A proline, set in a short loop between a helix and a strand, is the most distinctive residue of the site considered here. The target is a bacterial thioredoxin-like fold domain-containing protein, and the binder is a 123-residue nanobody. All structures and binding outcomes described are computational predictions, with no experimental measurement behind them.

The target sequence is: MKIELYRTILCPRCLLVSRALQKIVAHSPHLELETIEVATNLMRTRKAGIKTVPTIKIGNDVLTGLILTPRMIHRFIEKHLQDNDSGPT

The starting nanobody is: QVQLVETGGGLVQAGGSLRLSCVASGGTFIIKNEGWFRQAPGKERDFVAGIVLPDGRLYYQDSVKGRFTISRDNAKNTVYLQMNSLKPEDTAVYYCKAYVKESPYDPDYTDVWGRGTLVTVSS

Residues are numbered sequentially along each chain, not by an antibody scheme. Every replacement is made in the nanobody, and each mutant is compared with the working design, the best found up to that point.

The first mutant, N33Y, replaces a CDR1 asparagine that hydrogen-bonds to the target backbone at V25 and A26 and rests against P29. Predicted affinity falls sharply. No reliable binding pose emerges, probably because the bulky ring cannot reproduce the close backbone contacts of the small amide.

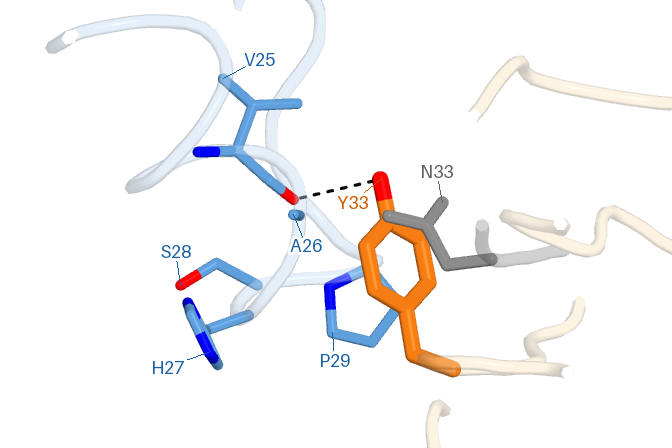
N33Y beside target residues V25 to P29, with the old side chain gray, the new one orange and the target blue. Dashes in these pictures mark polar contacts in a single prediction; the text counts only contacts that most of the models share.

K97Y removes a CDR3 lysine that hydrogen-bonds to the backbone of target L31. The result is a large predicted loss. The nanobody cannot be placed with confidence, which suggests that a rigid ring does not fit where the flexible lysine does.

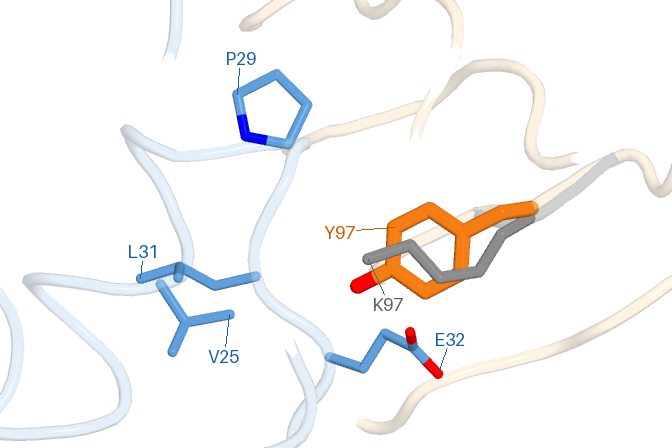
K97Y laid onto the earlier design's pose, near target V25, P29, L31 and E32.

Y109F takes the hydroxyl from a CDR3 tyrosine that only grazes target Q22. Predicted binding is essentially unchanged, and the replacement is not kept. F109 forms a backbone hydrogen bond to Q22, evidently without net benefit.

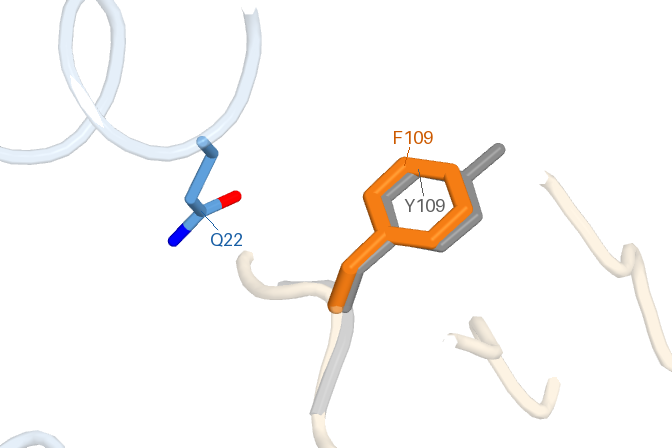
Y109F next to target Q22.

Y109N exchanges the same loosely engaged tyrosine for a small amide. Predicted affinity rises, and this mutant becomes the working design. Binder N109 and P107 both gain backbone hydrogen bonds to target Q22, while binder D108 trades its hydrogen bond to Q22 for a salt bridge with target R7. Since phenylalanine also makes the bond at 109, the benefit more likely comes from the surrounding loop settling differently.

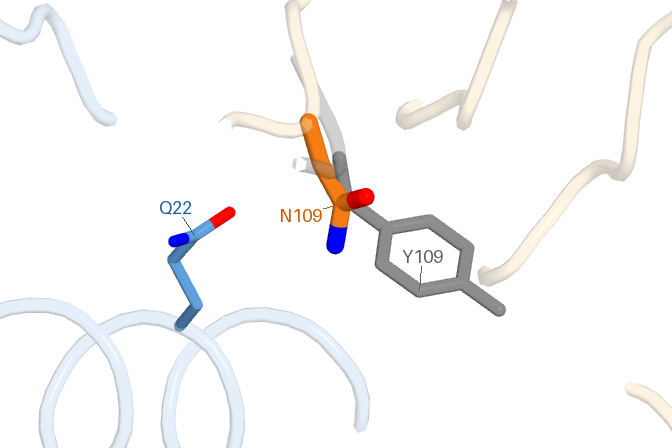
Y109N next to target Q22.

G50Y adds a ring to a CDR2 glycine that lies just within reach of target P29. This mutant underperforms badly in silico. Its pose is uncertain, plausibly because there is no room for tyrosine against the target loop.

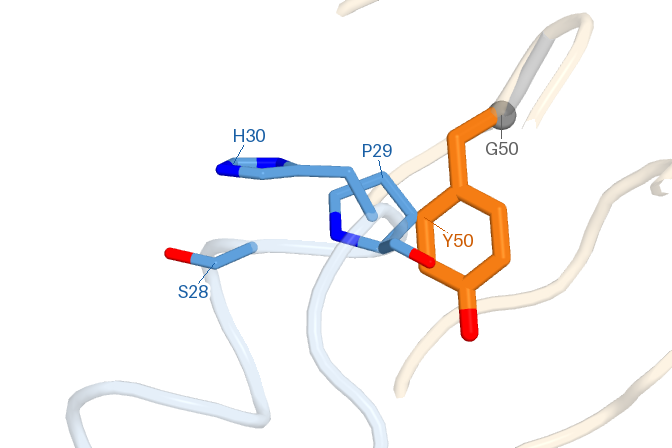
G50Y laid onto the earlier design's pose, near target S28, P29 and H30.

P107I replaces the CDR3 proline that has a backbone hydrogen bond to target Q22. Predicted binding is improved, and the replacement is carried forward with Y109N. The isoleucine lies against target I9, so added hydrophobic contact is a likely cause.

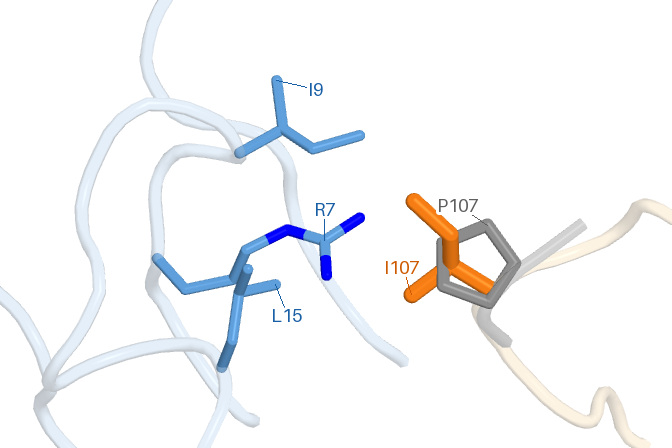
P107I with target R7, I9 and L15.

D111N neutralizes a CDR3 aspartate that hydrogen-bonds to the backbone of target L33. Predicted affinity increases, and N111 joins the working design. The bond to L33 persists, although binder F37 loses contact with target H30 and E32, and binder K97 loses its bond to target L31. Removing a negative charge near target E32 may outweigh these losses.

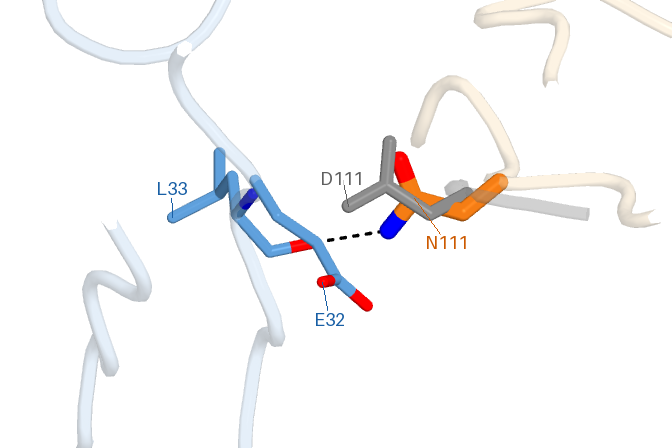
D111N alongside target E32 and L33.

In CDR1, E34Y replaces a glutamate in marginal contact with target P29. Predicted affinity holds level, so the glutamate stays. Binder K97 regains its bond to target L31, but the tyrosine remains peripheral, which probably explains the indifference.

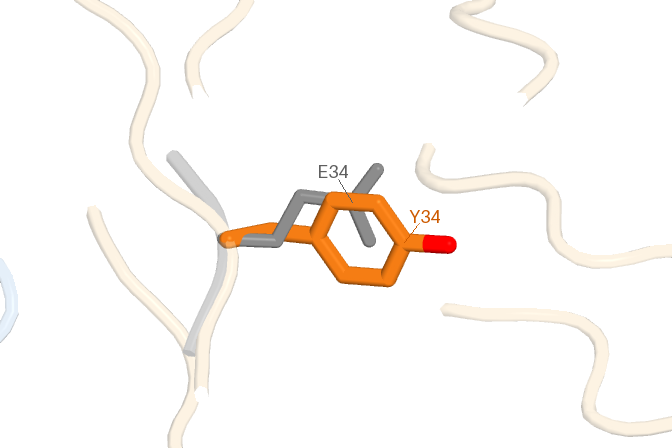
E34Y, with no target residue close enough to be drawn.

G50I puts a branched side chain on the glycine bordering target P29. Predicted binding is greatly reduced. The isoleucine does contact P29, but binder K32 leaves target A26, and binder N33 loses both its bond to V25 and its contact with P29. The added bulk appears to lever CDR1 away.

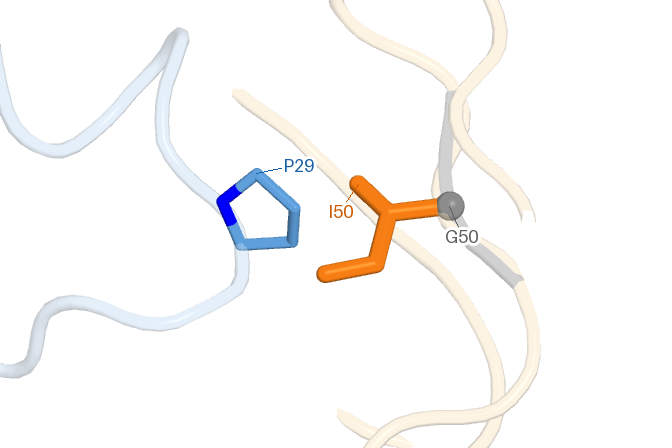
G50I at target P29, with the old binder laid onto the new pose.

Y99F removes the hydroxyl of a CDR3 tyrosine lying against target V25 and A26. The mutant underperforms in silico. Phenylalanine keeps both contacts and adds target L33, while binder K97 bonds to target L31 and binder N111 meets target E32. However, a backbone hydrogen bond to target Q22, which binder I107 makes in the working design, disappears. The hydroxyl may therefore help to position CDR3.

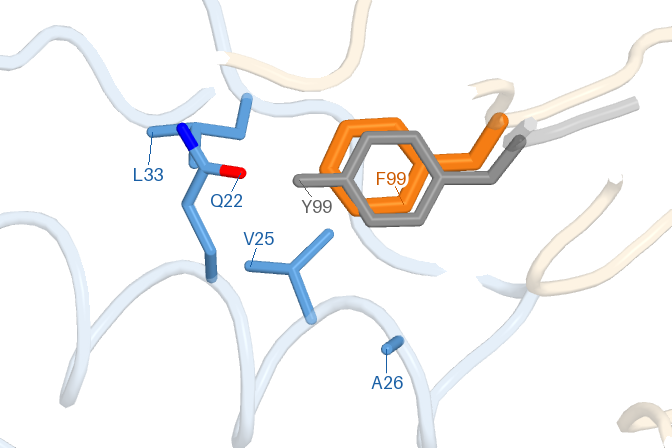
Y99F among target Q22, V25, A26 and L33.

G50M gives the glycine at the edge of target P29 a long, flexible side chain. Predicted affinity decreases steeply. Methionine reaches P29 at the cost of the same CDR1 contacts as isoleucine, suggesting that flexibility cannot make up for volume.

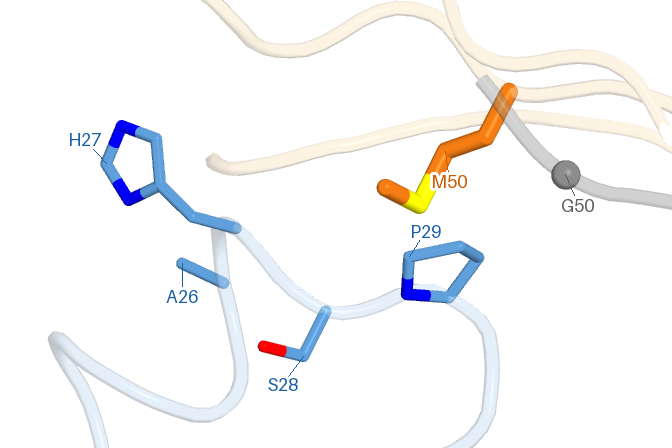
G50M facing target A26, H27, S28 and P29.

Y59E replaces a CDR2 tyrosine that hydrogen-bonds to the backbone of target H27 and leans on P29 and H30. There is no clear predicted gain or loss, and the tyrosine is retained. Glutamate still touches P29 and hydrogen-bonds to H30, binder R57 takes over the bond to H27, and binder W113 contacts target E32. These contacts plausibly compensate for the missing ring.

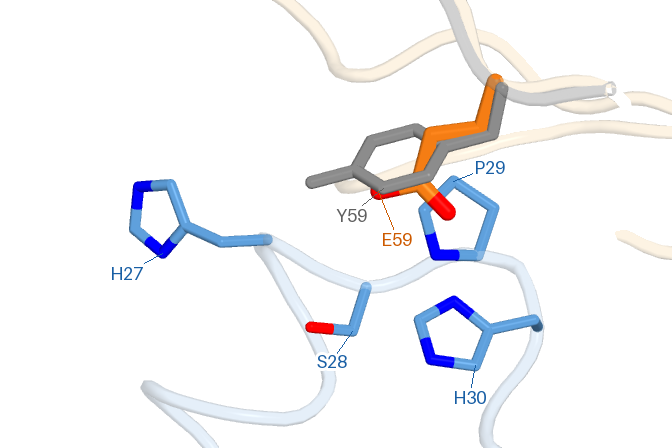
Y59E beside target H27, S28, P29 and H30.

D108Q alters the CDR3 aspartate that, in the working design, both pairs with target R7 and hydrogen-bonds to Q22 once more. Predicted affinity falls. Glutamine merely rests against Q22, and a new contact between binder Y59 and target P88 seems too little to offset the lost salt bridge and hydrogen bond.

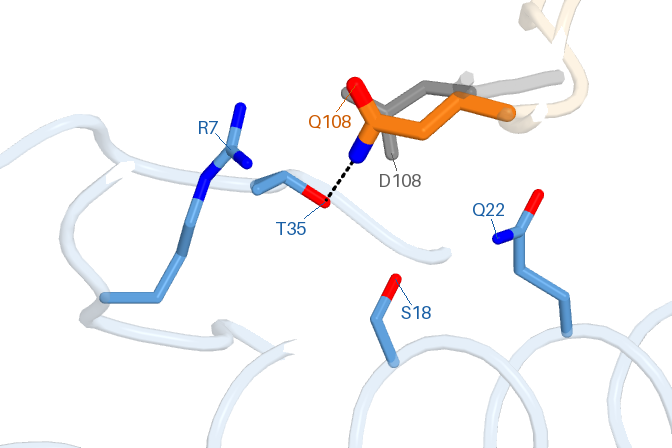
D108Q with target R7, S18, Q22 and T35.

G50V places a compact branched residue where glycine skims target P29. A large predicted loss follows. Valine contacts the proline, but binder N33 and V52 no longer do, and binder K32 parts from target A26. As with the larger replacements here, crowding is the likely cause.

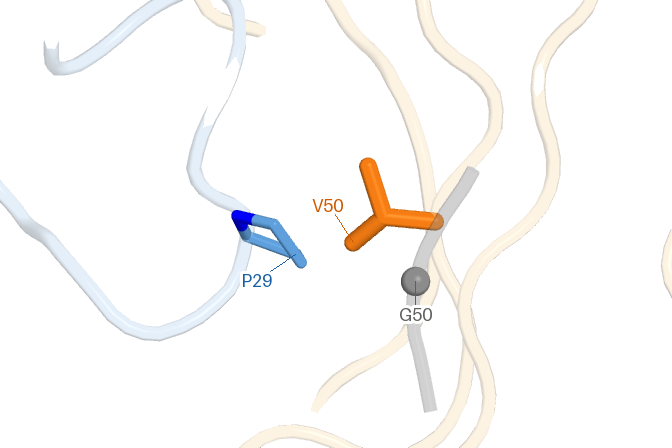
G50V at target P29.

E34R reverses the charge of the glutamate on the fringe of target P29. Predicted binding is about the same, and the working design stands. Binder K97 bonds to target L31 and binder N109 rests on target Q22, yet the arginine itself hardly reaches the target. Like tyrosine, it probably lies too far out to matter.

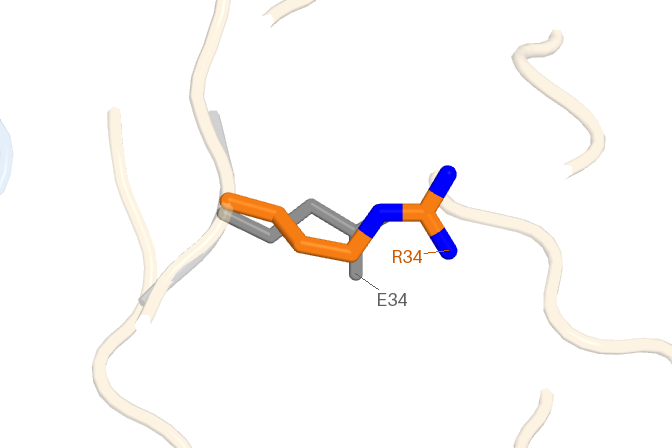
E34R, with no target residue near enough to be shown.

Y59F removes the hydroxyl from the tyrosine that bonds to the backbone of target H27 and covers P29 and H30. Predicted binding is effectively unchanged, and the replacement is not adopted. The hydrogen bond goes, but the ring keeps its other contacts and adds target P88, while binder W113 meets target E32. The bond from this position thus appears dispensable.

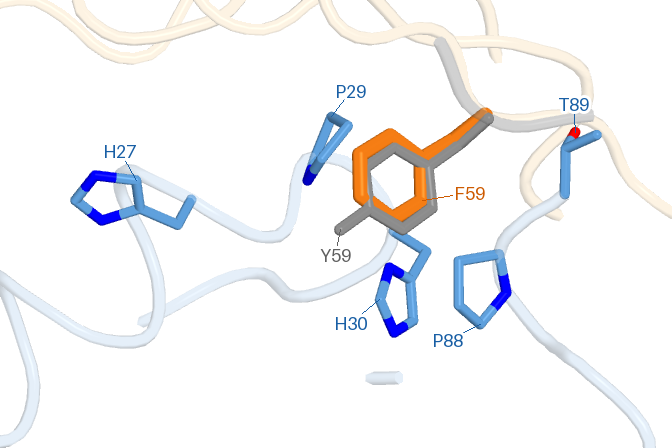
Y59F with target H27, P29, H30, P88 and T89.

The best design overall is P107I/Y109N/D111N, which far outperforms the starting nanobody in silico and has a confidently predicted interface.

Its sequence is: QVQLVETGGGLVQAGGSLRLSCVASGGTFIIKNEGWFRQAPGKERDFVAGIVLPDGRLYYQDSVKGRFTISRDNAKNTVYLQMNSLKPEDTAVYYCKAYVKESPYDIDNTNVWGRGTLVTVSS

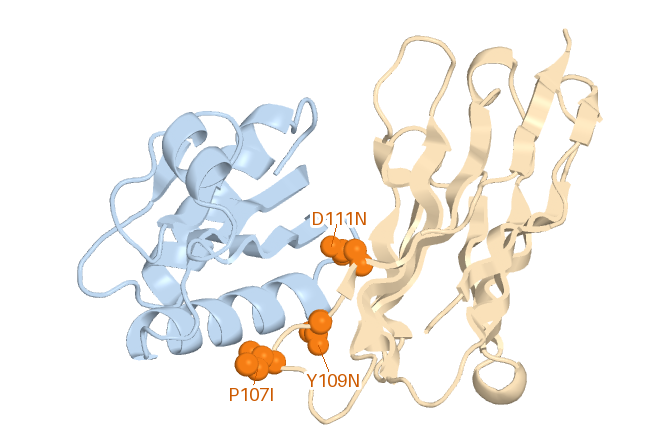
The whole final complex, with the target pale blue, the binder pale orange and the side chains of P107I/Y109N/D111N as orange spheres.

Taken together, the predictions favor a binder that fits closely around the target's P29 loop and reaches the neighboring helix and strands with CDR3. At the loop, they favor glycine at binder position 50 and asparagine at 33, which bonds to the target backbone, with binder F47, V52 and Y59 surrounding the proline. In CDR3, they favor tyrosine at 99 against target V25 and A26, a hydrophobic isoleucine at 107, an acidic residue at 108 for target R7, and small neutral amides at 109 and 111, near target Q22 and L33 respectively.

Binder positions 34 and 59 tolerate the charged and aromatic replacements tried, without predicted gain. The changes to avoid are added bulk at 50, tyrosine at 33 or 97, and loss of the hydroxyl at 99 or the carboxylate at 108. On this target, a new contact is not expected to help if it displaces those already made by its neighbors.